# Substitutions in a minibinder designed against UPF0291 protein LBUL_1264

The starting design was a 69-residue minibinder with three strands and two helices, modelled against a mostly helical surface of UPF0291 protein LBUL_1264 from Lactobacillus delbrueckii subsp. bulgaricus.

Starting design: SPYDASLELVFELDEKTGILTITIYFVVGGVEEELVRVRMPVDAFARLENPDAVIRDSLNRAKRKLLNQ

Target: MTEADQVRKRINELYKKKQESGLTEVEEAERKELHKQFIANFRAGFKQQLDSLVIVDDQGKDVTPDKAKQIQKKKVLR

The predicted pose of the binder on its target:
């Protein structure tokens, strides 16, 4: 079981306990830290997959430069 | 090239409410445009059978929105 799987498993255990009987102050602090760690792992895992963007229309044309120009025109609006 | 374009994935957790906001931006040279925003309780996200699918679906929706602009 990976560390990421262990974090998720523990979050779900604490969620169940919270619904059934409630959490101590220490357990609630643990839960909040696990939430942060869980989200940070997701952020890191997907950030590397966003390095390059190519947008291709249904004719096979790369329209990424056109879309980039459109957003940059918004930047220079007065 | 002046068109160093990317998607940026932002996670924001409101610790008071437990609501996770997942936002995808189109980013070119420091200029950002929001494409997709998804909100759900972080505990619900953790309980999903495949949380990765939420992100992949959001990325696909973001790309379609760019294509349709």
């Amino acid at each position: 079981m990976t560390e990421a799987d262990q974090v998720r498993k523990r979050i779900n255990e604490l969620y169940k306990k919270k619904q059934e009987s409630g959490l101590t102050e220490v357990e609630e602090a643990e839960r909040k830290e696990l939430h942060k760690q869980f989200i940070a792992n997701f952020r890191a895992g997907f950030k590397q997959q966003l390095d390059s963007l190519v947008i291709v229309d249904d004719q096979g044309k790369d329209v990424t430069p056109d879309k980039a120009k459109q957003i940059q025109k918004k930047k220079v609006l007065r | 090239s002046p068109y160093d374009a990317s998607l940026e994935l932002v996670f924001e957790l409101d610790e008071k409410t437990g609501i996770l906001t997942i936002t995808i931006y189109f980013v070119v040279g420091g200029v950002e445009e929001e494409l997709v925003r998804v909100r759900m309780p972080v505990d619900a996200f953790a309980r999903l059978e495949n949380p990765d699918a939420v992100i992949r679906d959001s990325l696909n929706r973001a790309k379609r929105k760019l294509l349709n602009q």

Binder L9, F11, F45 and I55 gathered around a hydrophobic patch formed by target F38, I39, F42 and F46. On one flank, binder D43 formed a salt bridge with target R31. On the other, binder Y3, F26 and V28 met the target helix bearing A68 and I71, while the binder's second helix reached target loop residues L53 and I55.

All structures and effects on binding were computational predictions, not measurements. Each trial modified the best design so far, called the reference.

## 1. F11L

Binder F11, on the first strand, lay against target I39, F42 and R43. Against the reference, the F11L variant won on predicted affinity and was carried forward. Leucine touched the same residues, so the contacts did not explain the gain.

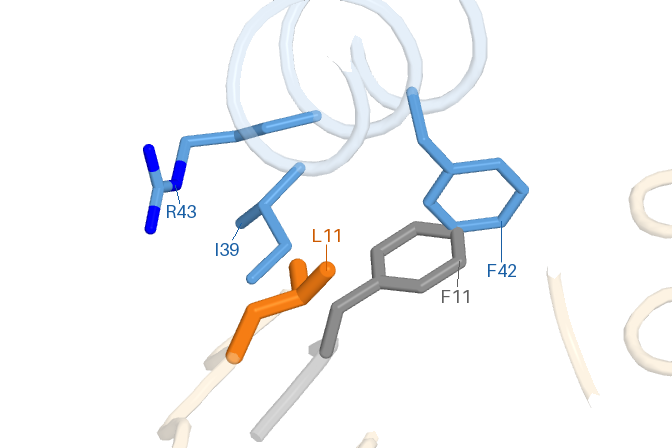
Binder F11L with target I39, F42 and R43, showing the old side chain in gray, the new in orange and target residues in blue. These views use one predicted model apiece and draw its polar contacts as dashes; the description keeps to bonds found in a majority of the models.

## 2. K16D, I24V and R56Y

Binder K16 had no steady target contact, I24 grazed target F46 and L50, and binder R56 hydrogen-bonded to target Q49. The substitutions left the binder's modelled hold about as it was and were not kept. Binder Y56 retained the hydrogen bond and added contact with target F46, which binder V24 no longer reached; D16 remained free. The pose shifted, and gains may have offset losses.

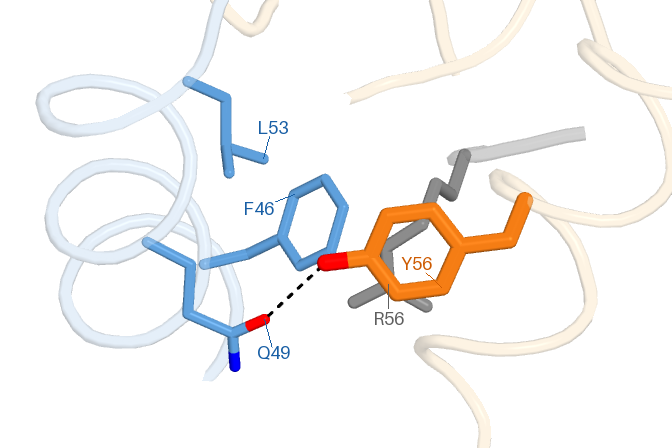
Binder R56Y with target F46, Q49 and L53.

## 3. D4N, L11F and F45L

Binder D4 had no steady partner, L11 touched target I39, F42 and R43, and binder F45, on the first helix, touched target F38 and F42. The combination was a predicted improvement and became the reference.

Binder N4 stayed free, L45 kept its predecessor's partners, and the restored F11 also reached target F46. Binder I22 likewise met F46, and binder L9 gained a backbone hydrogen bond to target R43. The central patch may have seated better, but no substitution could be credited alone, especially as leucine had earlier been favored at position 11.

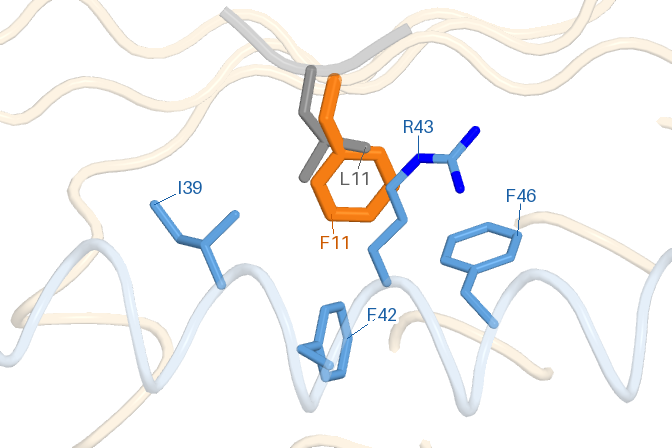
Binder L11F with target I39, F42, R43 and F46.

## 4. L13H, G18D and A62V

Binder L13 touched target I39, while binder G18 (second strand) and A62 (second helix) had no steady contacts. The computed effect was slightly stronger binding, and all three substitutions were kept. H13 still met target I39. Binder D18 formed a salt bridge with target R31 and a hydrogen bond to H35, and binder V62 reached target L53. Either charge pairing or added hydrophobic contact could have helped.

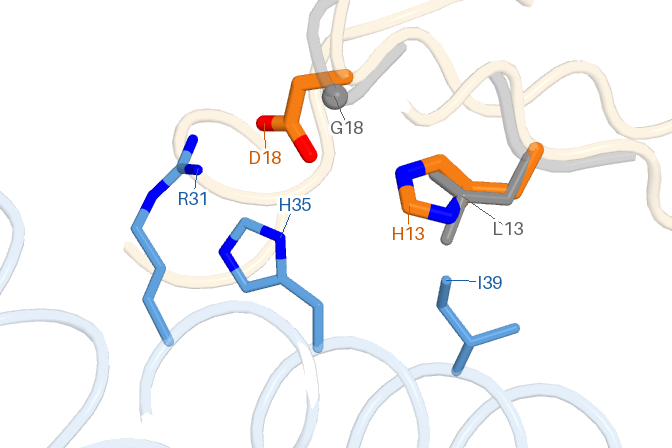
Binder L13H and G18D with target R31, H35 and I39.

## 5. L9W, F26Y and L67F

Binder L9 touched target F46 and K47 and hydrogen-bonded through its backbone to R43. Binder F26 lay against target T64, K67, A68 and I71, and binder L67 against target I55, D57 and V63. The variant roughly tied on predicted affinity, and the reference stood. In a shifted pose, binder W9 extended to target K69 and Q70, binder Y26 touched only target P65, and binder F67 added target V56. The interface seemed rearranged without net benefit.

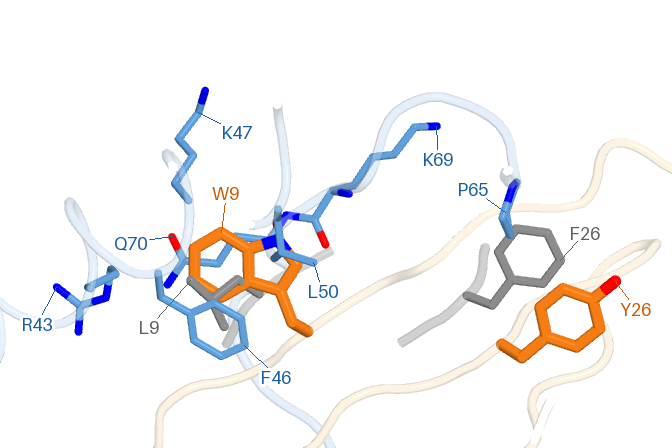
Binder L9W and F26Y with target R43, F46, K47, L50, P65, K69 and Q70.

## 6. D18G

Binder D18 paired with target R31 and H35. Reverting it left the predicted hold essentially unchanged, and D18 stayed. Glycine made neither interaction, suggesting that these polar contacts added little, perhaps because water competed for them. The slight gain in trial 4 therefore more plausibly involved H13 or V62.

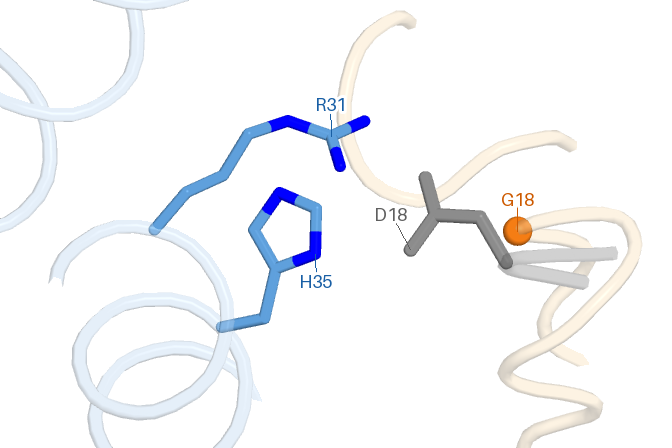
Binder D18G with target R31 and H35.

## 7. F11Y, P51Y and L59T

Binder F11 contacted target I39, F42, R43 and F46. On the binder's second helix, P51 touched target R8, and L59 touched target Q49 and L50. The set was a predicted setback and was discarded.

Binder Y11 lost target I39 and F46, binder Y51 met target F38 and F42, and binder T59 moved to target L53. Hydroxyl groups are costly to bury without partners and may have suited this hydrophobic surface poorly, although no substitution was isolated.

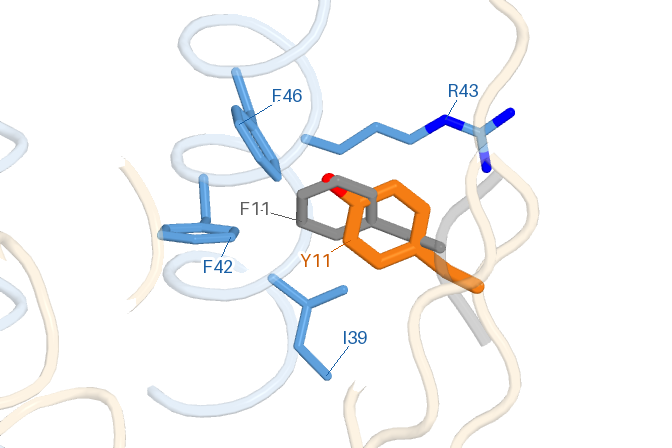
Binder F11Y with target I39, F42, R43 and F46.

## 8. A5P, F26R and V28A

Binder A5 brushed target T64 and A68, while binder F26 and V28 together covered target T64, K67, A68, I71 and Q72. Binding was expected to be neither stronger nor weaker, so the reference remained. Binder R26 and A28 had no steady contacts, but the pose shifted, and binder P5 and L7 formed main-chain hydrogen bonds with target D66. These may have compensated for the lost packing.

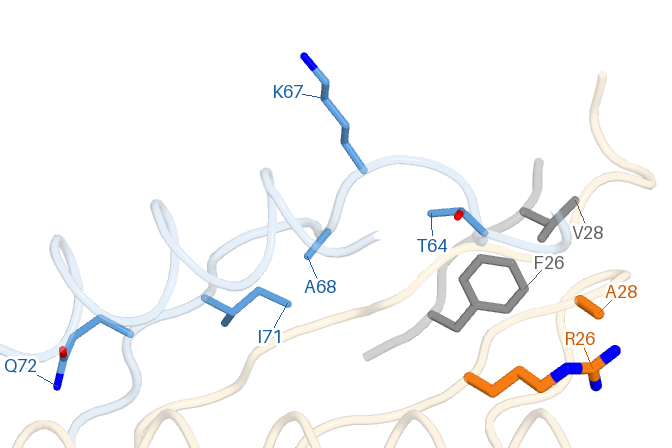
Binder F26R and V28A with target T64, K67, A68, I71 and Q72.

## 9. H13L, D18E and L45M

Binder H13 touched target I39, binder D18 engaged target R31 and H35, and binder L45 met target F38 and F42. The variant drew about level on predicted affinity and was not adopted. L13 and M45 kept the same partners. Binder E18 formed salt bridges with target R31 and K32 but approached the like-charged E28. These positions appeared tolerant, leaving V62 a plausible but unproven source of the gain in trial 4.

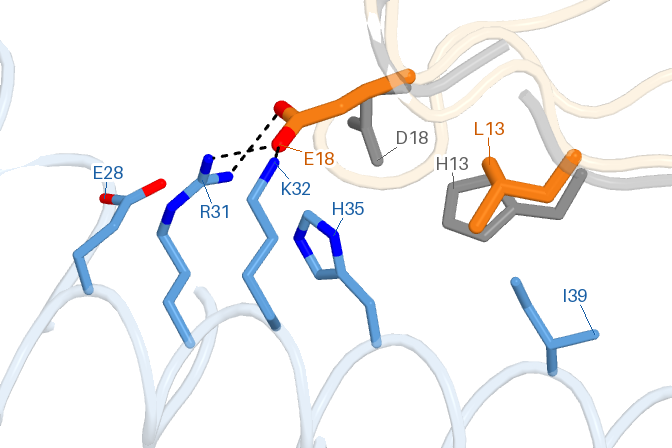
Binder D18E and H13L with target E28, R31, K32, H35 and I39.

## 10. L9W

Binder L9, on the first strand, rested against target F46 and K47, with its backbone bonded to R43. Tryptophan alone left the modelled hold looser and was rejected. W9 added target L50 but lost the hydrogen bond, and binder Y3 came away from target P65, A68 and K69. The bulky ring may have unseated the strand, a cost perhaps offset in trial 5 by the accompanying substitutions and shifted pose.

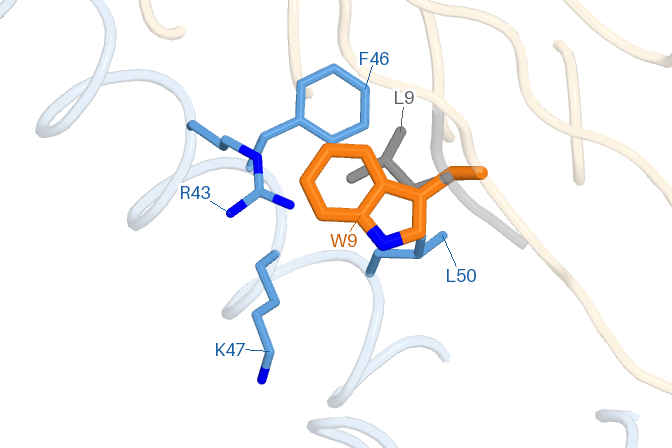
Binder L9W with target R43, F46, K47 and L50, the old binder superimposed on the new pose.

## 11. D43Q

Binder D43, on the first helix, touched target Y15, formed a salt bridge with R31 and hydrogen-bonded to H35. D43Q was predicted to be a wash and was not kept. Glutamine retained target Y15 and hydrogen-bonded to N12 instead, while binder D18 also lost its bridge to target R31. Charge pairing there again seemed dispensable.

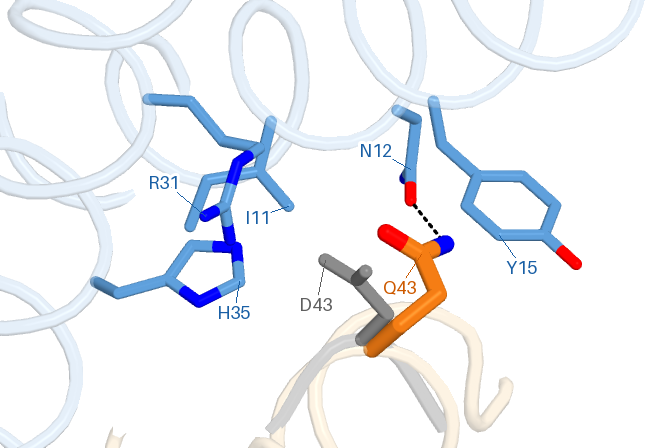
Binder D43Q with target I11, N12, Y15, R31 and H35.

## 12. L7F

Binder L7, on the first strand, touched target L50. With phenylalanine, computed binding became neither stronger nor weaker, and leucine stayed. F7 also reached target L53, but binder F26 lost target A68 and I71, possibly cancelling any benefit.

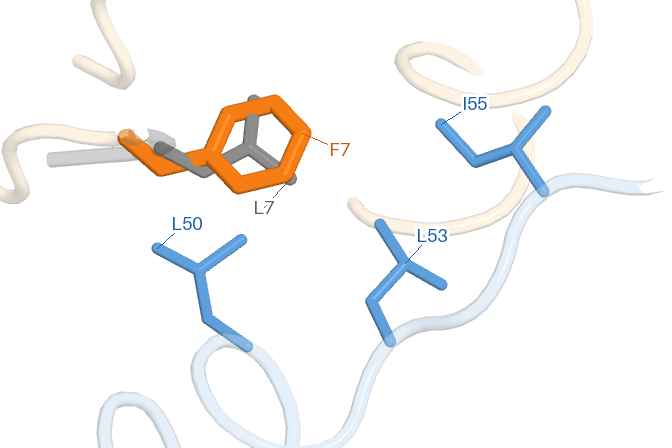
Binder L7F with target L50, L53 and I55.

## 13. L45F

Binder L45 sat against target F38 and F42. The revertant roughly tied with the reference on predicted affinity and was not retained. Phenylalanine had the same partners, although contacts near the binder's N terminus changed. This suggested that F45L alone was unlikely to explain trial 3.

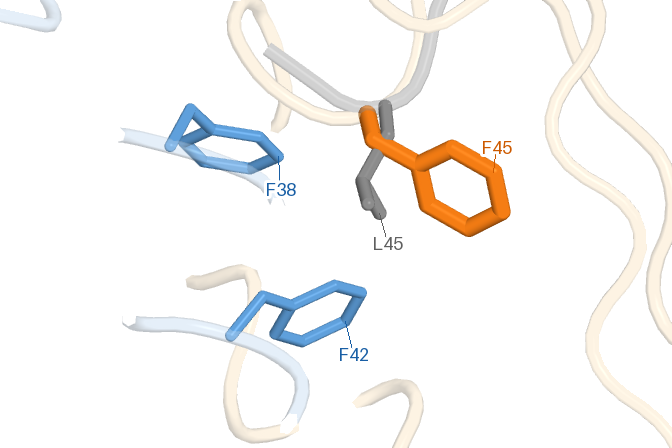
Binder L45F with target F38 and F42.

## 14. F26D, L45F and E49V

Binder F26 covered target T64, K67, A68 and I71, binder L45 met target F38 and F42, and the backbone of binder E49 hydrogen-bonded to target R8. The expected effect was weaker binding, and the reference was kept.

The pose shifted, D26 made no steady contact, and V49 only grazed target R8. Since L45F alone had been neutral, the other substitutions were likelier causes. Loss of the F26 ring had been tolerated in trial 8, so the cost may have come from aspartate itself, the lost bond to R8, or a lack of compensating contacts.

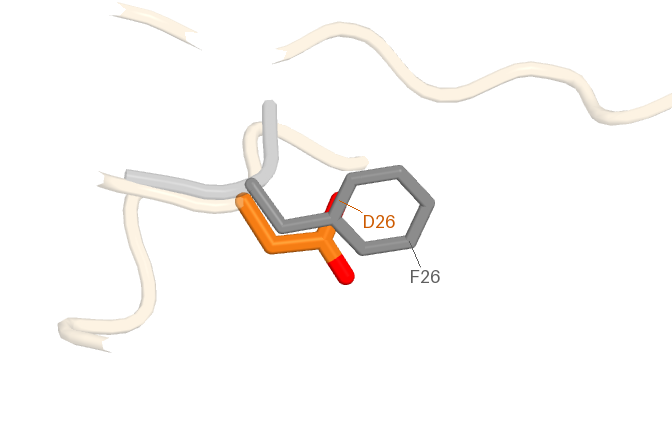
Binder F26D, the old binder superimposed on the new pose, with no target residue near enough to draw.

## The final design and what the target favored

The best design came from trial 4 and differed from the start by D4N, L13H, G18D, F45L and A62V. It was predicted to bind far better than the starting design, with a confidently modelled interface.

Final design: SPYNASLELVFEHDEKTDILTITIYFVVGGVEEELVRVRMPVDALARLENPDAVIRDSLNRVKRKLLNQ

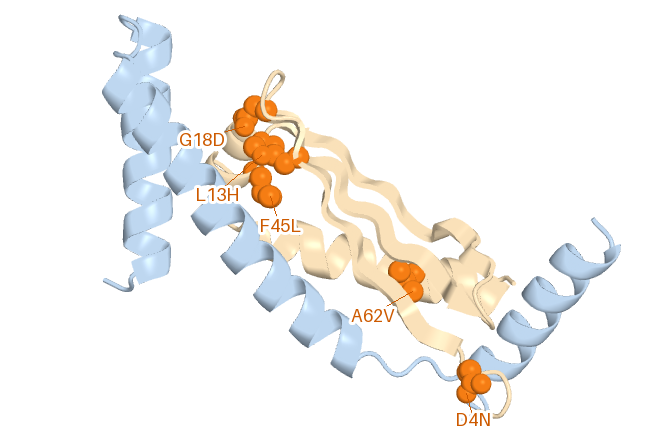
The final complex, with the target in pale blue, the binder in pale orange and side chains that differ from the start as orange spheres.

The predictions favored hydrophobic coverage of target F38, I39, F42, F46 and L50 by binder positions 9, 11, 22, 24, 45, 55 and 59, extended to target L53 by binder V62. Leucine was preferred to tryptophan at position 9. Position 11 suited leucine or phenylalanine, depending on context, and position 45 accepted leucine, phenylalanine or methionine.

The flanks were more forgiving: salt bridges to target R31 appeared optional, and packing by binder F26 and V28 could apparently be traded for backbone hydrogen bonds. The predictions disfavored added bulk at position 9 alone, hydroxyl-bearing residues introduced together at 11, 51 and 59, and aspartate at 26 combined with valine at 49. Overall, they favored nonpolar side chains that fitted the central patch without displacing contacts elsewhere.